The target is a DUF3006 family protein from Natronomonas.

Target sequence: MTLLSGSAVAADAGDTAVVDQVGEEYALIFVEEGGQQEGRLVETTELPEEGRHANAVLREVDGEWTYDEAETERRYEAAQSRFDELSEDL

Starting antibody Fv, with heavy (HC) and light (LC) variable domains each numbered sequentially: VH: QVQLQESGPGLVKPSQTLSLSCTVSGGSISISNFSWSWIRQYPGKGLEWIGYINPNGRTFYNPSLKSRITISQHTSENQFSLKLNSVTVADTAVYYCARQLILYSLSEDDNIWGQGTMVTVSS VL: QSVLTQPPSASGSPGQSVTISCTGTSSDVEEYGYISWYQHHPGKAPKLIISEDSSRLSGVPDRFSGSKSGNTASLTVSGLQAEDEAEYYCSSLARSGLLVFGGGTKLTVL

Co-folded model of the target and the binder:
């Protein structure tokens, strides 16, 4: 039943997902919708090559996932700021 | 050569918070693509996955336990932890930590478990 | 959500074969999930022995074999030996990323 909500959102332009893990045949991504996230296994080859890594931000364009480099870098910088704060404990 | 070891109290009173740590040696907790999992086994019963945390800090929890779980990384100590709130006798179990390639495993090094620690919830 | 069902016990004599079933009750498991098998000797850490339905991990004897047909996976242990006495769990990664275990089967070698 949860599969239906993910498919409907994925059909709309502008859907965003974040790559969580990348395996040899499958990747786990989290599709973001309305402040919520839904996990989804996809074949690794369905991901753009540039986005086959953890924390890559993907955007659905014409039924395919594309790599959003700018948003990936933006989120990395936000996370790096929190990491730098925590690394004072190292 | 990576090894995982659970630690924490063996006895916890009902309604308190169970806190466990997993110490990783022979490898870094920050290594990419691994999930750092907690699993438990009830006395005389089967295994139940609790959840995992990835190196990027993203967590994924068993829905049946989600409201009571917090899994955290402690990178400076090369550890990750489990907190389980509001425990009852039903939470009595052996708790394992593990490093897993959840999407696939090709060798024993891709799925490494600790030896487990018994936690009893009792007055 | 109990999505993986195993018999609670199985038994066989040394040299015989035993098959342990694992039946999915959810389309997430049947359609998209690979089945893995763990061997668990009491007092030790569980050990992954079969992944991706039928792939033996390195170091696992070839008398352990896995297969899957429809929504039922099977672990067959042939040429039973005393050390095969253990608990066996199937597991699956659901399409949502949820990791689930079967209830486990206690294999007794008579």
């Amino acid at each position: 039943m949860t599969l239906l909500s993910g498919s409907a959102v994925a059909a709309d332009a502008g859907d965003t997902a974040v790559v969580d893990q990348v395996g040899e045949e499958y990747a786990l991504i989290f599709v973001e919708e309305g402040g919520q996230q839904e996990g989804r296994l996809v074949e690794t080859t369905e991901l753009p090559e540039e986005g086959r890594h953890a924390n890559a931000v993907l955007r659905e364009v014409d039924g395919e996932w594309t790599y959003d480099e700018a948003e990936t870098e933006r989120r990395y910088e936000a996370a790096q700021s929190r990491f730098d704060e925590l690394s004072e404990d190292l | 050569q990576v090894q995982l070891q659970e630690s924490g109290p063996g006895l916890v009173k009902p309604s308190q918070t169970l806190s466990l740590s997993c110490t990783v040696s022979g490898g870094s907790i920050s290594i990419s693509n691994f999930s750092w999992s907690w699993i438990r086994q009830y006395p005389g019963k089967g295994l139940e996955w609790i959840g995992y945390i990835n190196p990027n800090g993203r967590t994924f929890y068993n829905p049946s336990l989600k409201s009571r779980i917090t899994i955290s990384q402690h990178t400076s100590e090369n550890q990750f932890s489990l907190k389980l709130n509001s425990v009852t006798v039903a939470d009595t179990a052996v708790y394992y930590c593990a490093r897993q390639l959840i999407l696939y495993s090709l060798s024993e090094d891709d799925n490494i478990w600790g030896q487990g620690t018994m936690v009893t919830v009792s007055s | 959500q109990s999505v993986l069902t195993q018999p609670p016990s199985a038994s066989g004599s040394p040299g015989q074969s035993v098959t342990i079933s694992c039946t999915g009750t959810s389309s997430d498991v049947e359609e998209y999930g690979y089945i893995s098998w763990y061997q668990h000797h009491p007092g030790k850490a569980p050990k992954l022995i079969i992944s991706e339905d039928s792939s033996r991990l390195s170091g696992v004897p070839d008398r352990f074999s896995g297969s899957k047909s429809g929504n039922t996976a099977s672990l067959t242990v042939s040429g039973l030996q005393a050390e095969d006495e253990a608990e066996y769990y199937c597991s699956s990664l659901a399409r949502s990323g949820l990791l689930v275990f079967g209830g486990g089967t206690k294999l007794t070698v008579l």

All structures and outcomes described here were predicted by a model, and none was measured in an experiment.

Round 1 combined HC S105E in CDR-H3 with LC S96N in CDR-L3. HC S105 had no steady target contact, and LC S96 only grazed target L28, G39 and R40. The pair came out ahead in the prediction and became the baseline. Neither new side chain engaged much, but in CDR-H2, HC N54 gained packing on target D20 and a hydrogen bond to Q21, while HC N56 bonded to D20. The benefit may have been indirect.

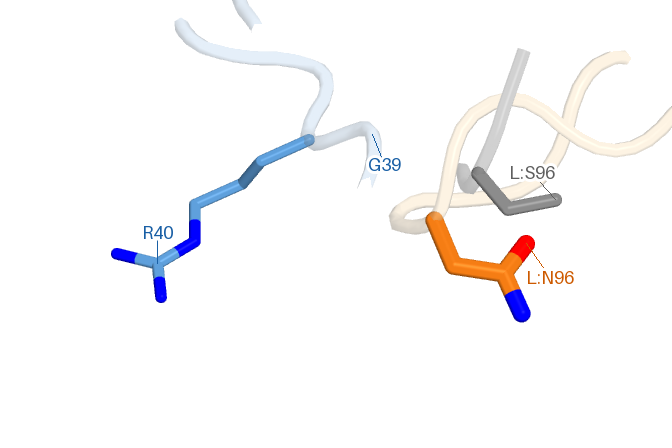
LC S96N beside target G39 and R40, with the old side chain gray, the new one orange and target residues blue. Here and below, any dashes link polar atoms that lie close in one sampled model; the description keeps to bonds found in a majority of the models.

Round 2 made HC L103V and LC G33V. The leucine had packed on target Q21, V22, G23, Y26 and A27, while the CDR-L1 glycine had no lasting contact. In the prediction this variant came out ahead, and both edits were kept. HC V103 still covered target Q21, G23 and Y26, and LC V33 now rested on Y26 and L41. Covering those two hydrophobic side chains plausibly helped, though neither edit was tested alone.

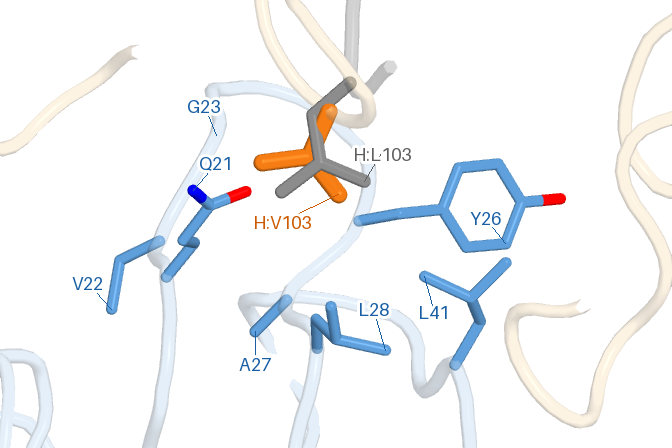
HC L103V among target Q21, V22, G23, Y26 and A27.

HC S35N and LC Y34V followed in round 3. The CDR-H1 serine had hydrogen-bonded to target Q21, and the tyrosine had bonded to target E25 and packed on Y26. The variant came out far behind the baseline in the prediction. HC N35 kept the Q21 bond and LC V34 the Y26 packing, but the pose shifted, and HC I102 gained a backbone bond to Q21 while other CDR-H3 contacts with target V22 and G23 were lost. Either edit could have disturbed the fit.

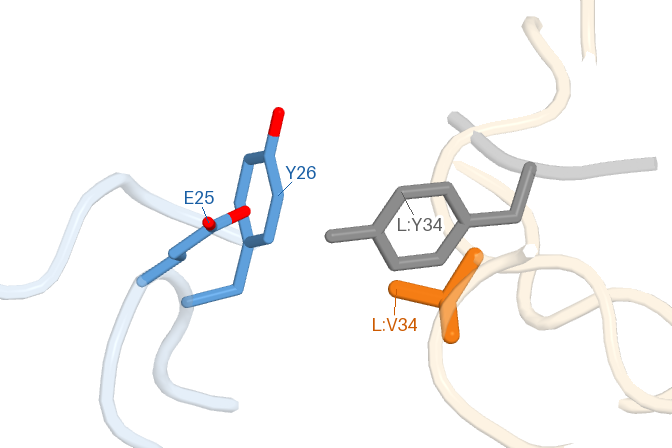
LC Y34V next to target E25 and Y26.

Round 4 paired HC S35R, again replacing the serine bonded to target Q21, with LC R95P, where the arginine shared a backbone hydrogen bond with target L41. The prediction put this pair far behind. The proline kept that bond, and HC R35 formed a salt bridge with target D20. However, the pose moved, HC V103 left target G23 and Y26, and HC R58 approached the like charge of target R75. The new salt bridge apparently could not offset the rearrangement.

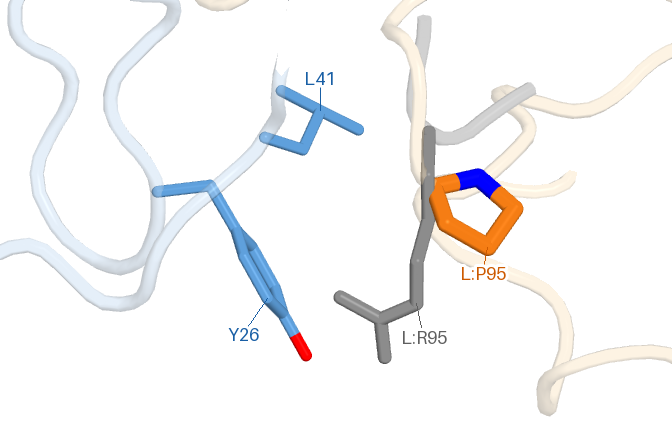
LC R95P near target Y26 and L41.

In round 5, LC G97N replaced a CDR-L3 glycine that lightly brushed target L28 and L41. It came out behind in the prediction. The asparagine packed on target G39 and LC R95 gained a salt bridge to target E43, but HC F60 lost target L28 and HC V103 lost G23. The loop may need glycine's small size or backbone freedom here.

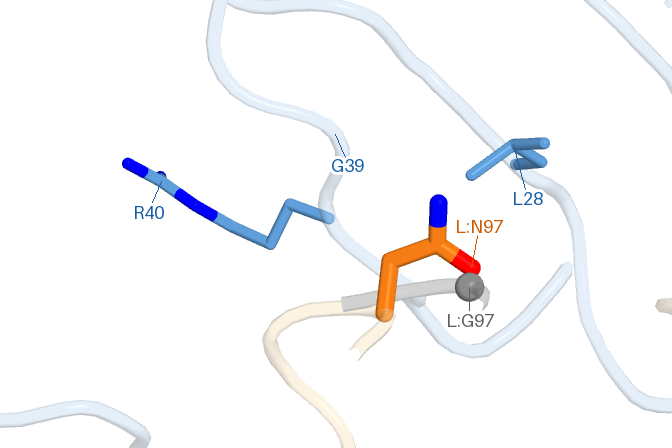
LC G97N with target L28, G39 and R40.

Round 6 tried HC F60R in CDR-H2, where the phenylalanine lay against target L28 and G39. The predicted result fell behind the baseline. The arginine packed on target F30 and made a salt bridge with E38. A charged group probably suited the greasy surface of L28 and F30 poorly, and an exposed ion pair often repays little of the cost of shedding water.

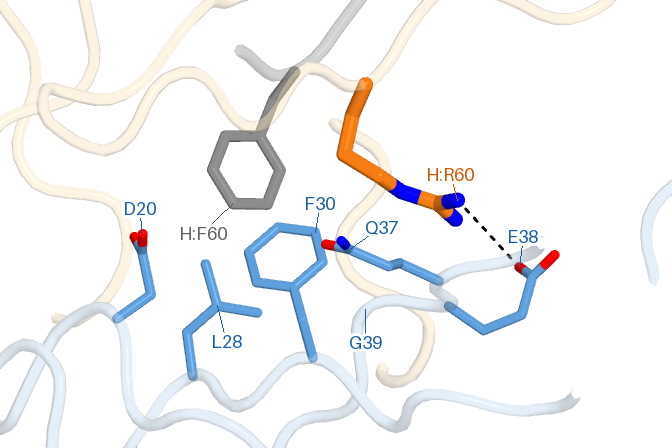
HC F60R near target L28, F30, E38 and G39.

Round 7 brought together HC I102N and LC Y34P. The CDR-H3 isoleucine had only skimmed target Q21, and the tyrosine had held target E25 and Y26. Together they came out far behind in the prediction. The proline still packed on Y26, but the E25 bond disappeared, as did the bond from HC Y104 to the backbone of target V22. Proline may have strained CDR-L1, or CDR-H3 may have missed the isoleucine's hydrophobic support.

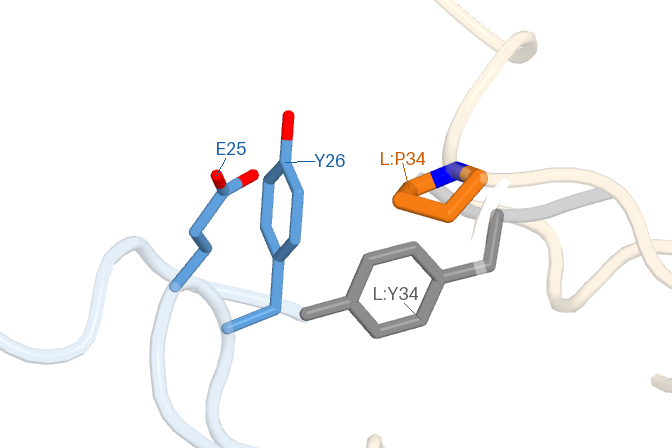
LC Y34P by target E25 and Y26, with the old binder laid onto the new pose.

HC F34W, in round 8, enlarged a CDR-H1 residue that had little contact with target Q21. The prediction placed it level with the baseline, which stayed unchanged. Tryptophan reached the target no better, suggesting that extra bulk had nothing to engage. LC V33 lost target L41 without evident cost.

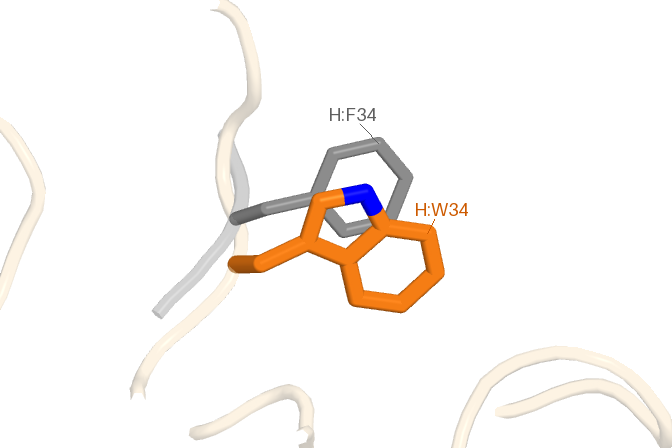
HC F34W, with no target residue close enough to be drawn.

Round 9 made HC Y104F and LC N96Y. The tyrosine had packed on target Q21, V22 and G23 and hydrogen-bonded to the V22 backbone, while the asparagine sat loosely by target G39 and R40. This pair came out behind in the prediction. HC F104 kept the packing but lost the bond, and LC Y96 merely grazed G39. The missing hydroxyl or the added CDR-L3 bulk could have been responsible.

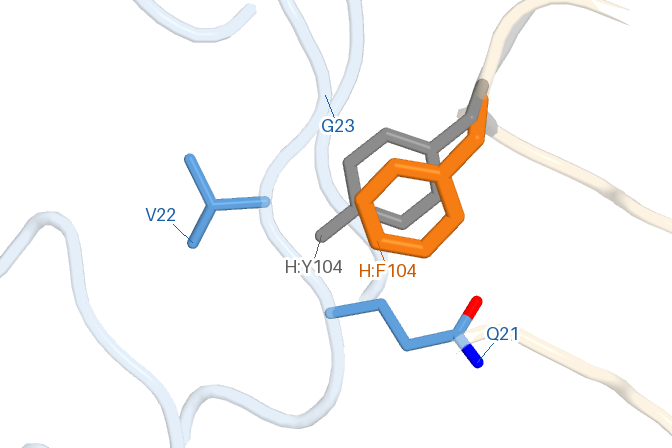
HC Y104F against target Q21, V22 and G23.

Round 10 tested LC Y34N alone, removing the ring that lay on target Y26 and bonded to E25. It came out about even in the prediction and was not kept. The asparagine hardly reached Y26, but HC I102 and V103 gained packing on target L28, which may have compensated. The E25 bond thus looked dispensable, and its loss alone was unlikely to explain rounds 3 and 7.

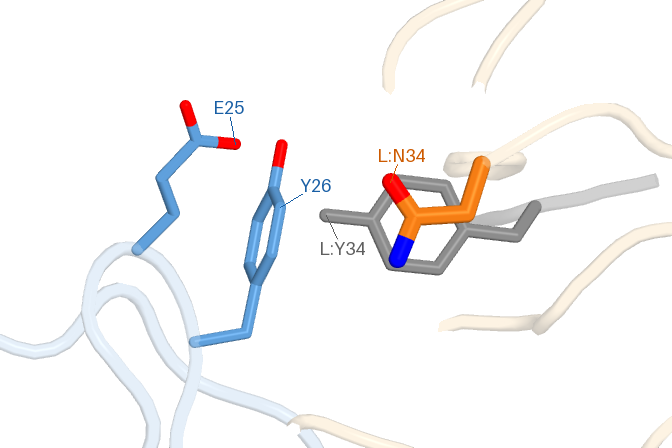
LC Y34N beside target E25 and Y26.

In round 11, LC A94L replaced a CDR-L3 alanine at the fringe of target L41. The edit came out ahead in the prediction and joined the baseline. Leucine touched L41 just as lightly, so the contacts did not explain the gain.

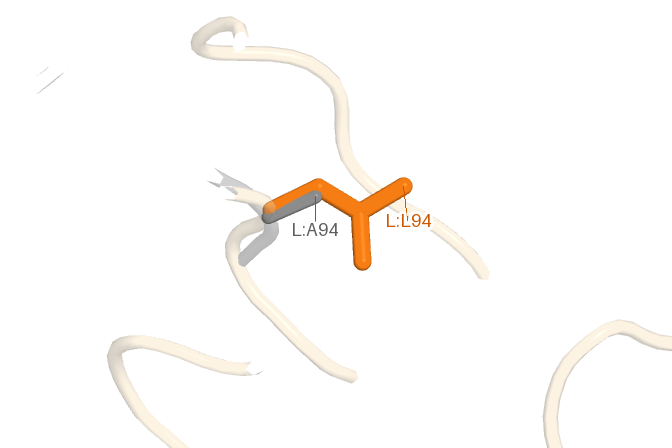
LC A94L, with no target residue near enough to be drawn.

Round 12 combined HC R58K with LC V33Y. The CDR-H2 arginine had packed on target V18, D20 and F30, with a salt bridge to D20 and a hydrogen bond to N55. The valine had covered target Y26 and L41. The variant ended far behind in the prediction, and no reliable pose emerged. Lysine keeps the charge but lacks arginine's flat, multiply bonding head, and tyrosine may have been too large for the valine's place. Either could have been at fault.

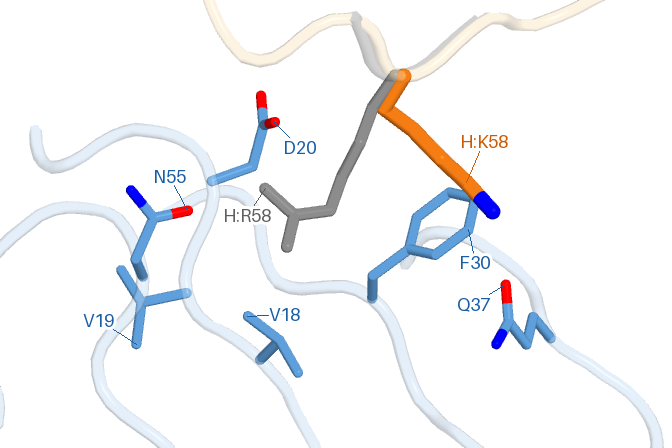
HC R58K near target V18, D20, F30 and N55, with the variant laid onto the earlier design's pose.

Round 13 joined HC W36L, at a position without steady target contact, to HC V103L, where valine packed on target Q21, G23 and Y26. The prediction showed little change, so the baseline stood. HC L36 made no lasting contact, and HC L103 traded Y26 for V22, suggesting that either aliphatic residue could serve at 103. HC R58 lost its salt bridge to target D20, so that bridge alone did not seem decisive.

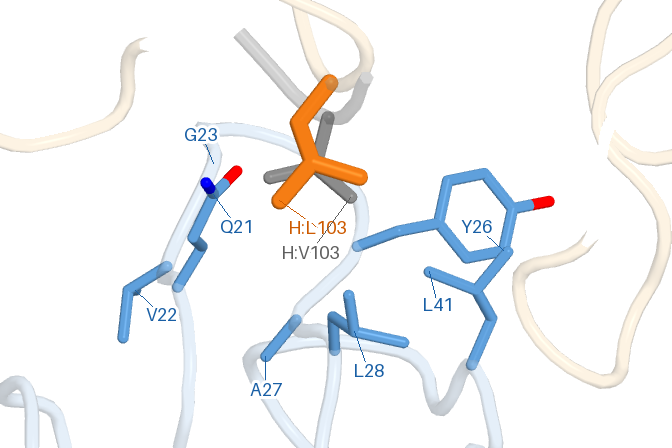
HC V103L among target Q21, V22, G23 and Y26.

HC F60I was the edit in round 14, at a phenylalanine then touching target L28 and F30. It came out ahead in the prediction and was carried forward. Isoleucine packed on F30 alone, and HC N56 lost its bond to target D20. Fewer contacts did not readily explain the gain, but alongside round 6 it suggested a preference for a compact, uncharged side chain.

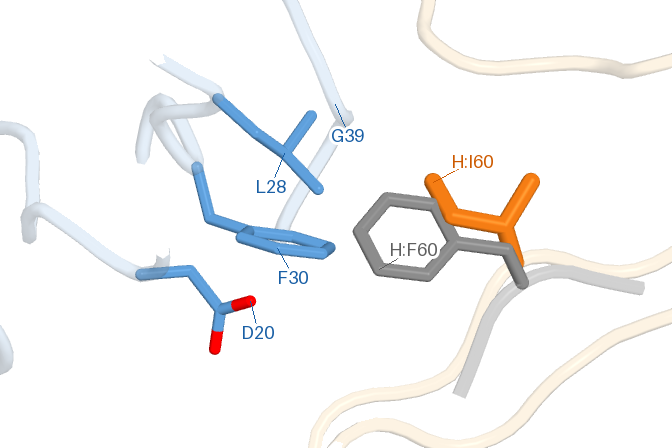
HC F60I near target L28 and F30.

Round 15 paired HC Y104F with LC Y34T, replacing the tyrosines that bonded to the target's V22 backbone and to E25, respectively. The pair came out level in the prediction and was set aside. HC F104 kept its packing, LC T34 had no steady contact, and HC S35 lost its bond to target Q21. Tolerance of these losses suggested that LC N96Y had been the likelier problem in round 9.

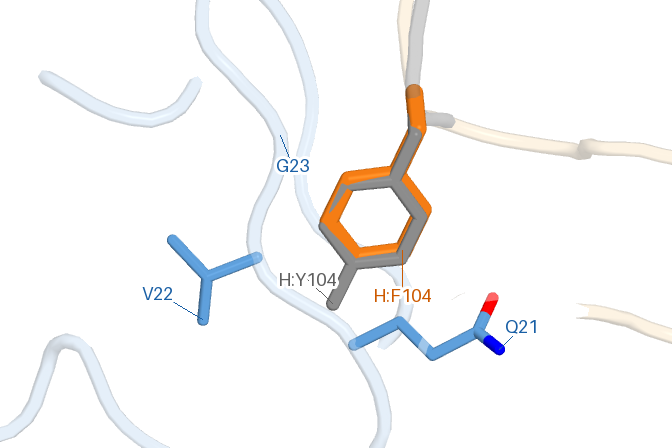
HC Y104F beside target Q21, V22 and G23.

Round 16 made HC V103F and LC N96S, changing the valine on target Q21, G23 and Y26 and the asparagine loosely facing G39 and R40. The prediction put it neither ahead nor behind, and the baseline remained. The serine stayed peripheral. Phenylalanine added target V22, A27 and L41, but HC Y104 lost Q21 and V22, so the larger ring may simply have taken over its neighbor's share.

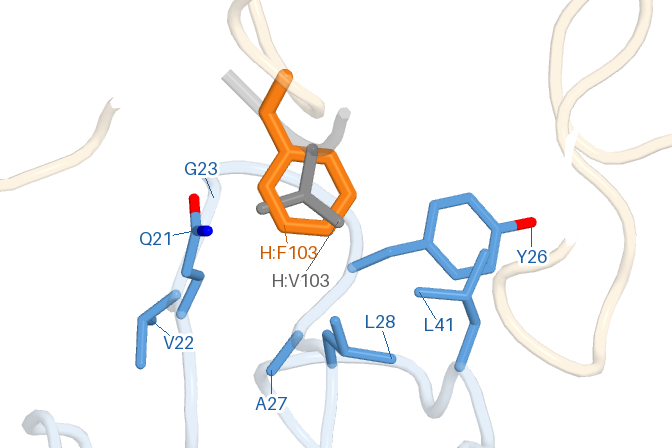
HC V103F among target Q21, V22, G23, Y26, A27 and L41.

In round 17, LC R95K changed the arginine that made two hydrogen bonds to the backbone of target L41. It came out about even in the prediction and was not adopted. Lysine retained the backbone-to-backbone bond and lost the other, suggesting that the main chain mattered more than the arginine's head group.

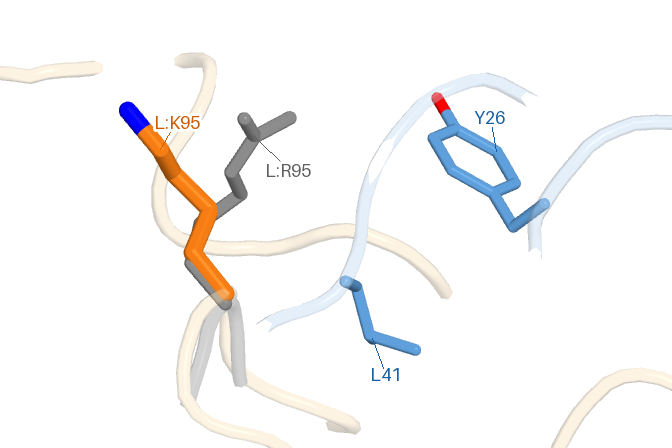
LC R95K near target Y26 and L41.

The best design was the baseline from round 14, carrying HC F60I, L103V and S105E with LC G33V, A94L and S96N. It came out far ahead of the start in the prediction, with a confidently modelled interface.

Final sequence: VH: QVQLQESGPGLVKPSQTLSLSCTVSGGSISISNFSWSWIRQYPGKGLEWIGYINPNGRTIYNPSLKSRITISQHTSENQFSLKLNSVTVADTAVYYCARQLIVYELSEDDNIWGQGTMVTVSS VL: QSVLTQPPSASGSPGQSVTISCTGTSSDVEEYVYISWYQHHPGKAPKLIISEDSSRLSGVPDRFSGSKSGNTASLTVSGLQAEDEAEYYCSSLLRNGLLVFGGGTKLTVL

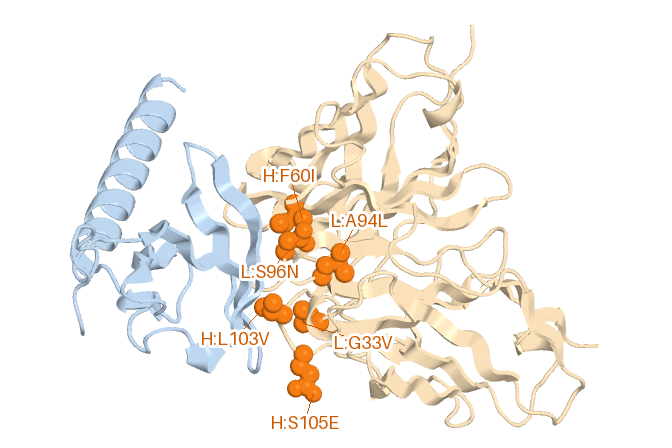
The final complex, with the target pale blue, the binder pale orange and side chains that differ from the start as orange spheres.

For this target, the predictions favor a polar CDR-H2 around target D20 and N55, supplied by HC N54, N56 and R58, next to a compact hydrophobic residue at HC 60 on target F30. Along target Q21 to G23, they favor a small serine at HC 35, a hydrophobic residue at HC 103, where valine sufficed, and an aromatic ring at HC 104. On the light chain, they favor LC V33 over target Y26 and L41, with LC L93 and the backbone of LC 95 also holding L41. Leucine was preferred at LC 94 and glycine at LC 97, while LC 34 accepted smaller polar residues.

The predictions argue against arginine at HC 60 and asparagine at LC 97. They also caution, from paired edits only, against enlarging HC 35, LC 33 or LC 96, replacing HC R58 or I102, and placing valine at LC 34 or proline at LC 34 or 95. New salt bridges did not rescue the variants that made them, and the predictions favored a well-seated pose over simply adding contacts.